Researcher: The target is a carrier domain-containing protein from Eubacteriales, possibly a single domain of it: MEKKEIKDKLLDIIEEEVPEVDKNAIDTSASLSDDGLDSVSLIKVIVDAEKEFDVVFDDRELALNKYENLNDVVELIEEKLQ

The starting minibinder is: SNELFASKVVDALIEADTPLAKQLLAIYYKADGERSEKVFEEGKGQLKALLKKYPNDTKARILIKLVSIAVWLLQQEARANQ

Predicted starting complex, target first:
């Protein structure tokens, strides 16, 4: 699955879980807070992504705050699909 | 911060007000109160068992994952204070 498809699906998940965020205004290279995502909303998005992409994130991956932006999440999903 | 994240997790569990949410609160509070490796490992085991019980319930899995992260963060904090 290519990064563009992963990104598009992730944006659809965000629109569903965080309806106050306009998916068309999201800059996936901006900080998560600039895109309107806090740590709890990010976990909701990631748990939905686990179902959408049939992947598993362990607690370490979720807790380390390695995700500076949504592109980091896209890359991790891509890595897990390989 | 970790305290802000944990506060939001507790609020989400209180709001959910289900038997599962009450069980998750008990797991979190025991880990936060005792801060021992024995209790952290017991809590992780309980959380893994709960994830297996709810393989298709995304809302339950979100709550379980949130507590799992909160417990993991408590463990790292306790280790850092040694």
């Amino acid at each position: 699955m290519e990064k563009k498809e992963i990104k598009d699906k992730l944006l659809d998940i965000i629109e569903e879980e965080v309806p106050e965020v306009d998916k068309n205004a999201i800059d996936t290279s901006a900080s998560l807070s600039d895109d309107g995502l806090d740590s709890v909303s990010l976990i909701k998005v990631i748990v939905d992504a686990e179902k959408e992409f049939d992947v598993v994130f362990d607690d370490r991956e979720l807790a380390l705050n390695k995700y500076e932006n949504l592109n980091d999440v896209v890359e991790l999903i891509e890595e897990k699909l390989q | 911060s970790n305290e802000l994240f944990a506060s939001k997790v507790v609020d989400a569990l209180i709001e959910a007000d289900t038997p599962l949410a009450k069980q998750l609160l008990a797991i979190y509070y025991k880990a936060d109160g005792e801060r021992s490796e024995k209790v952290f490992e017991e809590g992780k085991g309980q959380l893994k068992a709960l994830l297996k019980k709810y393989p298709n319930d995304t809302k339950a899995r979100i709550l379980i994952k949130l507590v799992s992260i909160a417990v993991w963060l408590l463990q790292q904090e306790a280790r850092a204070n040694q």

Modeller: Every structure and binding effect discussed here is a computational prediction, not a measurement.

Researcher: Does the K8D+K65E mutant outperform the starting binder?

Modeller: No, it is predicted to underperform badly, with no reliable pose. In the starting design, binder Lys8 forms a salt bridge with target Asp38 and rests on Val40. Binder Lys65 pairs with target Glu50, lies against Val47 and hydrogen-bonds to the Phe57 backbone. Both edits put an acid where it would face another acid, so repulsion is a likely cause.

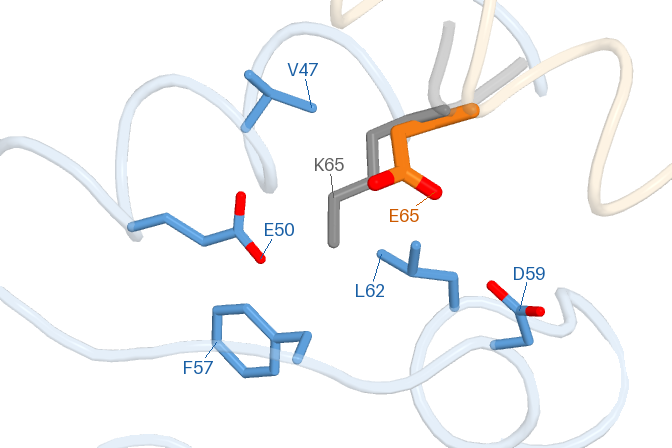
K65E near target Val47, Glu50, Phe57, Asp59 and Leu62, with the old side chain gray, the new one orange and target residues blue. Each close-up shows one of several predicted models, with close polar atoms joined by dashes; the discussion ignores those that don't recur across predictions.

Researcher: Any binding benefit from F5T+K65T?

Modeller: None. The pair is a large predicted liability, again without a dependable pose. Binder Phe5, on helix 1, covers target Ser39 and Val40. Threonine offers much less nonpolar surface there, and at position 65 it lacks lysine's reach and charge. Either loss could matter.

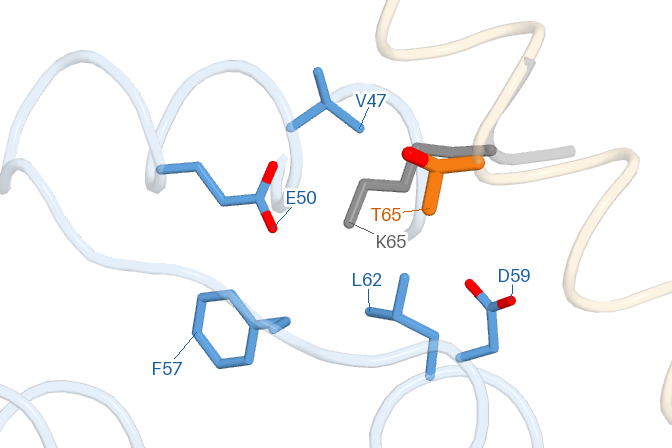
K65T laid onto the earlier design's pose, near target Val47, Glu50 and Phe57.

Researcher: Does K65E alone reduce the binder's hold on the target?

Modeller: Yes, the predicted hold is greatly reduced, and no convincing pose emerges. This edit is therefore damaging even with binder Lys8 intact. Glutamate can neither pair with target Glu50 nor donate a hydrogen bond to the Phe57 backbone, which suggests this site on binder helix 4 needs a positively charged donor.

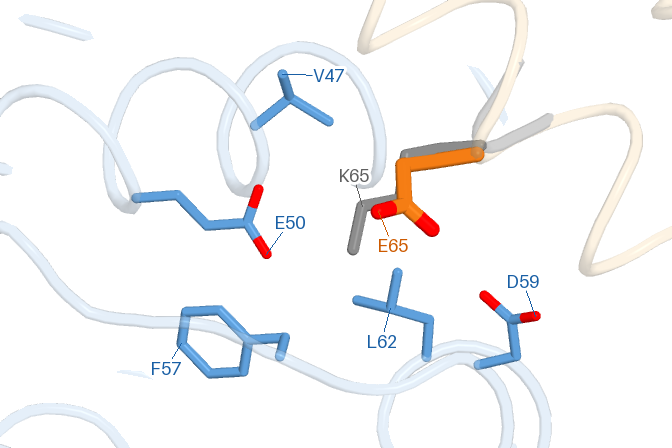
K65E laid onto the earlier design's pose, near target Val47, Glu50 and Phe57.

Researcher: Is R61V+I62H predicted to be the better binder?

Modeller: No, it is predicted worse, and its placement is uncertain. Binder Arg61 only grazes target Val47, while Ile62 sits against Lys44 and Val47. A more polar histidine may suit that surface poorly, but a positive charge also disappears from a binder facing an acidic target. I can't separate the effects.

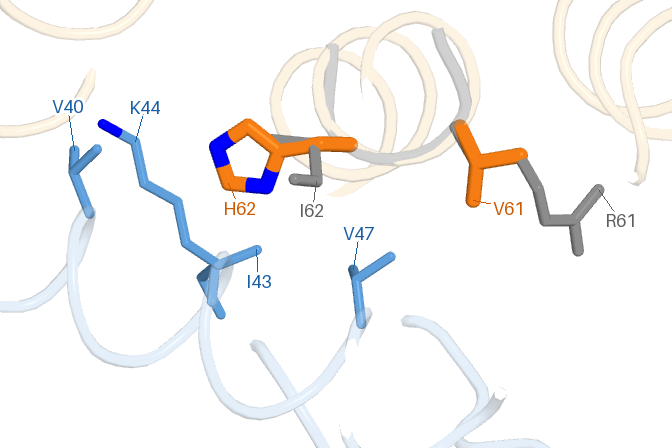
R61V+I62H laid onto the earlier design's pose, near target Ile43, Lys44 and Val47.

Researcher: Might I62T be expected to bind more poorly?

Modeller: No, predicted binding is similar. Binder Thr62 keeps the contact with target Lys44 but loses Val47, and binder Phe5 slips off target Val40. Threonine is branched like isoleucine and may fill enough of the same space. The starting design remains the parent sequence.

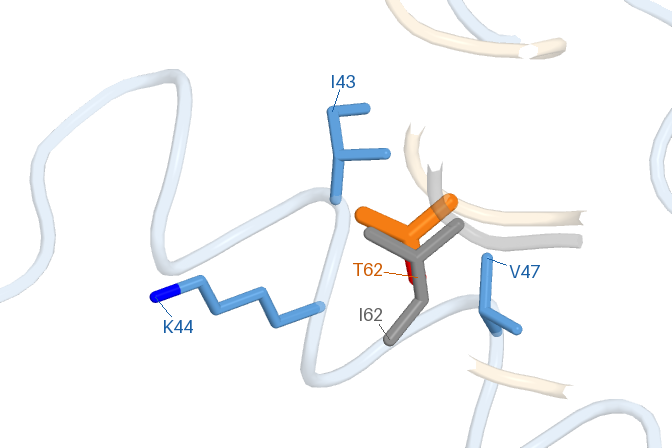
I62T beside target Ile43, Lys44 and Val47.

Researcher: Does L73F tend to improve or spoil binding?

Modeller: It seems to do neither in the predictions. Binder Leu73, farther along helix 4, just brushes target Ala63, and the larger phenylalanine settles against it. That extra contact brings no clear gain, so the edit isn't kept.

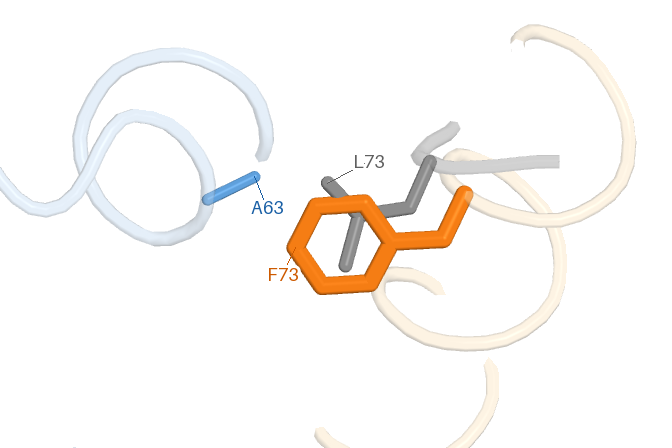
L73F beside target Ala63.

Researcher: Does L73Q outperform the parent sequence?

Modeller: No, they are predicted to perform alike. Binder Gln73 gives up even the faint touch on target Ala63. With both an aromatic and a polar replacement tolerated, this position seems to contribute little in this design.

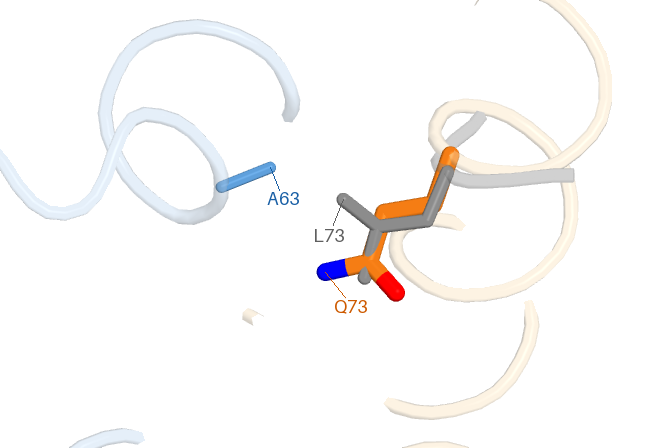
L73Q near target Ala63.

Researcher: Is there anything to gain from R61D+S68A?

Modeller: No, the predicted cost is large, and the binder finds no trustworthy pose. Alanine cannot make the hydrogen bond from binder Ser68 to target Asp59. Binder Asp61 also reverses a charge near target Val47, on a helix rich in acids. Either the missing bond or repulsion could be responsible.

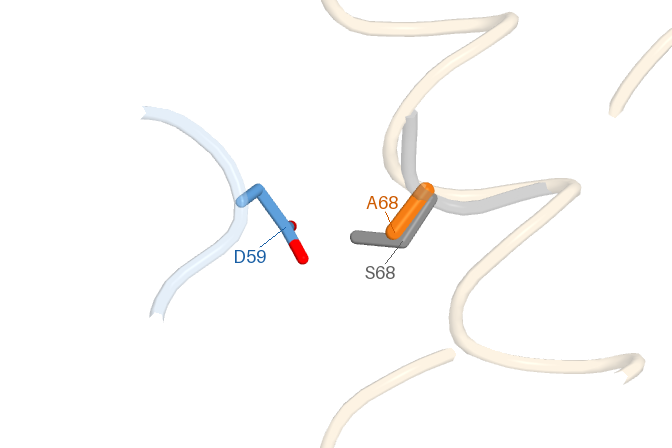
S68A laid onto the earlier design's pose, near target Asp59.

Researcher: Does I69A loosen the binder's hold?

Modeller: No, the predicted hold becomes much firmer. Binder Ile69, on helix 4, contacts target Ile43, Leu62 and Ala63. Alanine keeps Leu62 and Ala63, while binder Phe5 now reaches target Ile43 and binder Leu73 closes onto Ala63. Perhaps isoleucine's branched shape fits awkwardly and keeps its neighbours from seating. This mutant becomes the parent sequence.

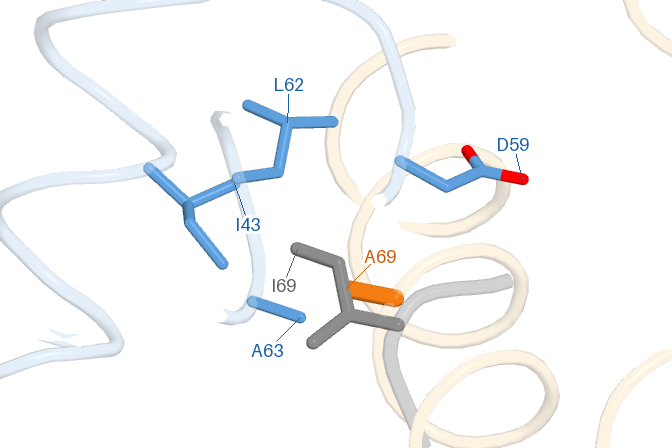
I69A among target Ile43, Asp59, Leu62 and Ala63.

Researcher: Is L66R+S68F predicted to bind better?

Modeller: No, worse, and in a different pose. In the parent sequence, binder Leu66 lies on target Val40 and Ile43. Arg66 instead meets target Val47 and Lys51 and forms a salt bridge with Asp48. Binder Phe68 loses serine's hydrogen bond to target Asp59 and finds no lasting partner. The new salt bridge apparently doesn't make up for the original fit.

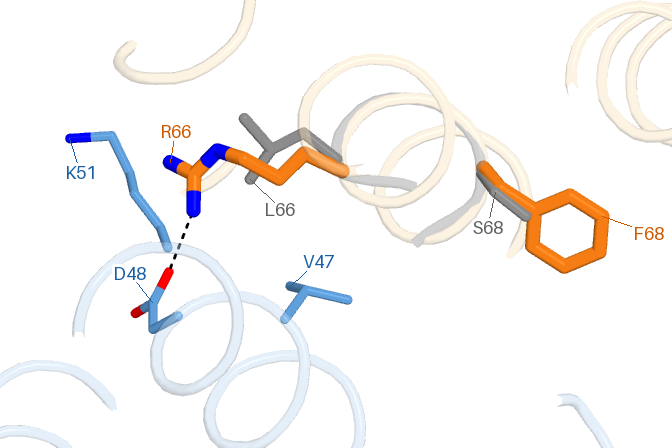
L66R+S68F with the old binder laid onto the new pose, near target Val47, Asp48 and Lys51.

Researcher: Might R61M+L66Q be expected to bind more poorly?

Modeller: Yes, poorer binding is expected. Binder Gln66 retains target Ile43 but loses Val40, and the bond from binder Ser68 to target Asp59 disappears. Target Lys51 gains a contact with binder Met61 and a hydrogen bond from binder Thr58, without rescuing the result. A polar group at 66 may suit the hydrophobic patch poorly, though losing arginine's charge could also count.

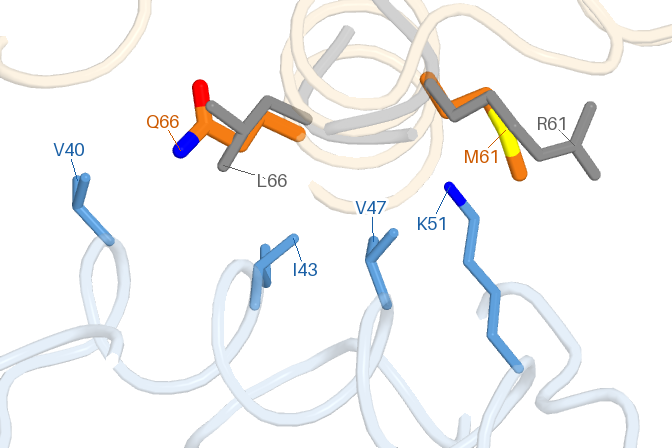
R61M+L66Q near target Val40, Ile43, Val47 and Lys51.

Researcher: Does L73F+A78Y improve or spoil binding?

Modeller: It improves predicted binding, and the contacts don't explain why. Binder Phe73 rests on target Ala63 as leucine does in the parent sequence, position 78 has no consistent target contact before or after, and binder Ser68 loses its bond to target Asp59. L73F alone is neutral in the starting design, but the background now differs, so I can't credit either edit. Both enter the parent sequence.

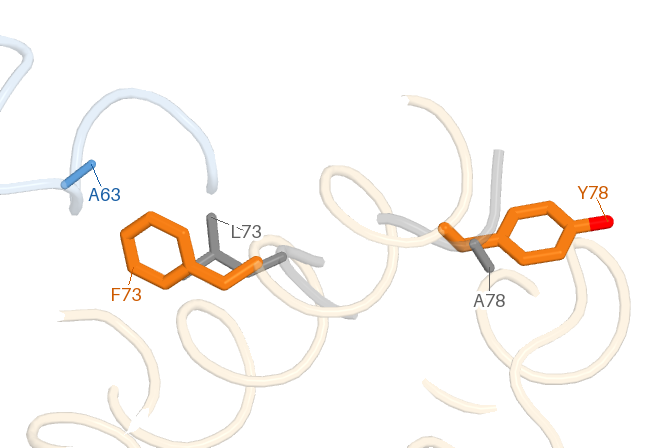
L73F+A78Y, with target Ala63.

Researcher: Does V9F outperform the parent sequence?

Modeller: No, it is predicted to underperform, and isn't kept. Neither valine nor phenylalanine at this helix 1 position makes lasting contact with the target, so any effect is probably indirect. The bulky ring might disturb the binder's own packing.

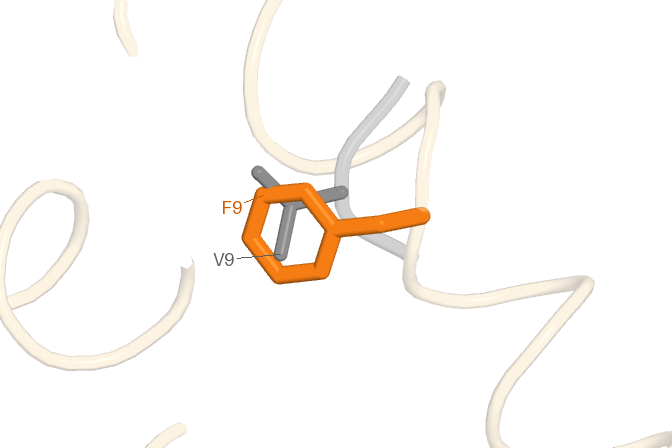
V9F, with no target residue close enough to be drawn.

Researcher: Any binding benefit from A69F?

Modeller: Yes, a predicted benefit. In the parent sequence, binder Ala69 now touches only target Leu62, whereas phenylalanine spans Ile43, Leu62 and Ala63. Binder Ser68 regains its bond to target Asp59, although binder Phe73 leaves Ala63. Isoleucine reaches those same hydrophobic residues yet fares worse than alanine, so shape seems to matter more than size. A flat ring may fit where a branch close to the backbone doesn't. Phe69 joins the parent sequence.

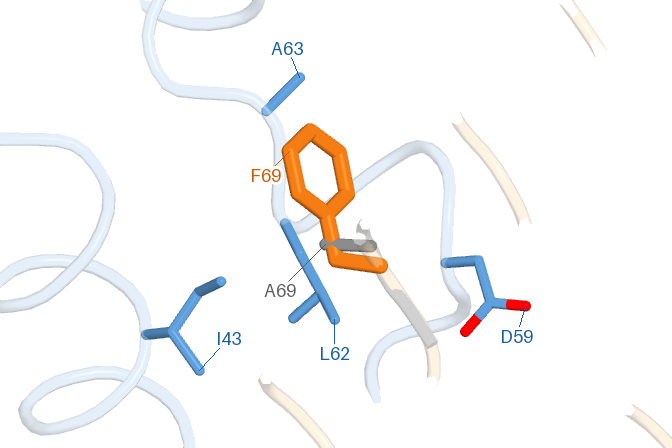
A69F among target Ile43, Asp59, Leu62 and Ala63.

Researcher: Does K8Y weaken the hold on the target?

Modeller: No, the predicted hold is about the same, so Lys8 stays. Binder Tyr8 still covers target Val40, but the salt bridge to Asp38 goes, as does binder Ser68's bond to target Asp59. Both polar links appear dispensable here, perhaps because the ring's packing compensates.

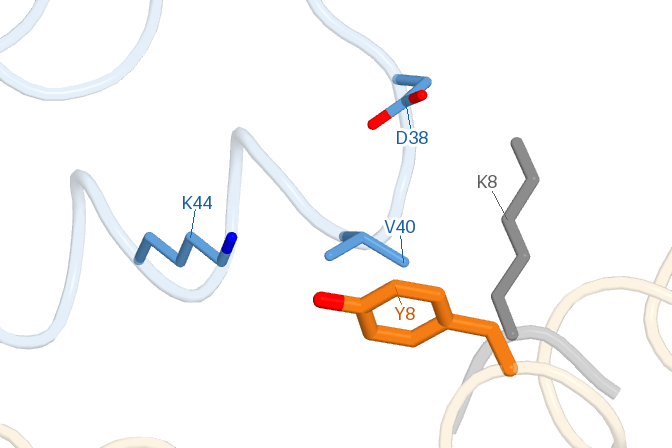
K8Y near target Asp38, Val40 and Lys44.

Researcher: Is W72Y predicted to be the better binder?

Modeller: No, it is predicted comparable. Binder Trp72 lies against target Asp59 and Arg60, and tyrosine does likewise. Either aromatic face seems adequate for this polar surface, and the parent sequence keeps tryptophan.

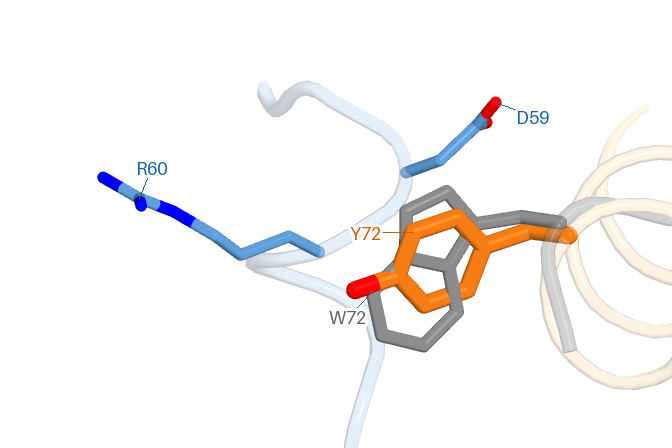
W72Y beside target Asp59 and Arg60.

Researcher: Might N56V+F69M be expected to bind more poorly?

Modeller: Yes, much poorer binding is expected. Binder position 56, in a loop, only skims target Lys51 with either residue. Binder Met69 keeps target Ile43, Leu62 and Ala63 and adds Asp59, while binder Trp72 trades target Arg60 for Ala63. Those contacts don't account for so large a drop. Flexible methionine may fit less snugly than the ring, or valine may strain the loop.

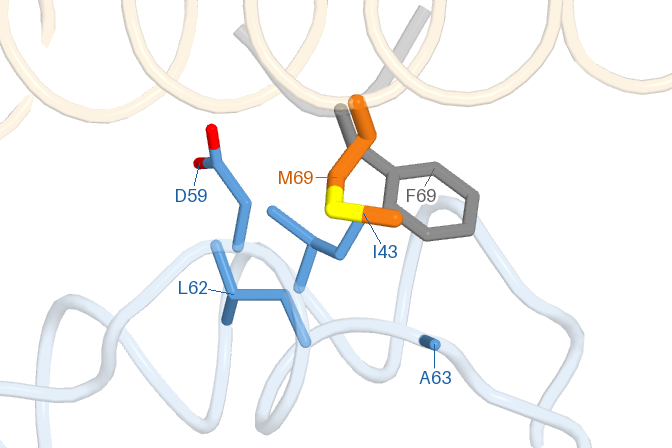
F69M among target Ile43, Asp59, Leu62 and Ala63.

Researcher: Which design comes out best overall?

Modeller: The one carrying I69F+L73F+A78Y relative to the start. It is predicted to bind far better than the starting design, with a confidently modelled interface.

Its sequence is: SNELFASKVVDALIEADTPLAKQLLAIYYKADGERSEKVFEEGKGQLKALLKKYPNDTKARILIKLVSFAVWFLQQEYRANQ

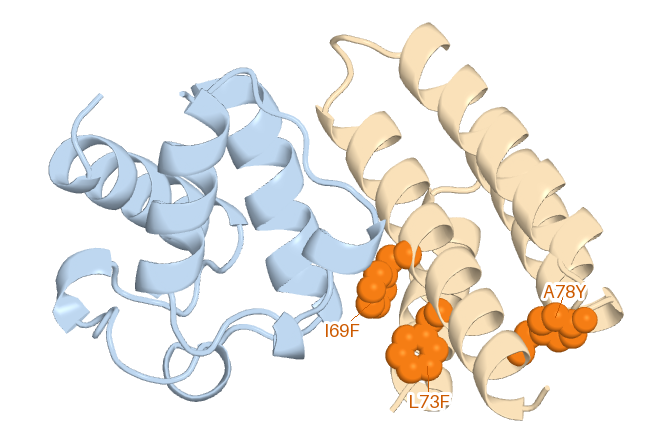
The whole final complex, with the target pale blue, the binder pale orange and side chains that differ from the start as orange spheres.

Researcher: What does this target want from a binder?

Modeller: The predictions favor nonpolar cover over target Val40, Ile43, Val47, Leu62 and Ala63, supplied by binder Phe5, Ile62, Leu66 and Phe69. Position 69 is sensitive to shape, with phenylalanine preferred, then alanine, then isoleucine. They also favor lysine at binder position 65, reaching target Glu50 and the Phe57 backbone.

Other binder positions are more forgiving: 8 accepts lysine or tyrosine, 62 tolerates threonine, and 72 takes tryptophan or tyrosine. Ser68 suits target Asp59, although its hydrogen bond can lapse without a predicted penalty. Phe73 and Tyr78 help as a pair, for unclear reasons.

The clearest things to avoid in the binder are an acid at 65 and a bulky ring at 9. Acids at 8 or 61, polar residues at 66 and replacements for Arg61 or Ser68 also accompany poorer predicted binding, but that evidence comes only from combined edits.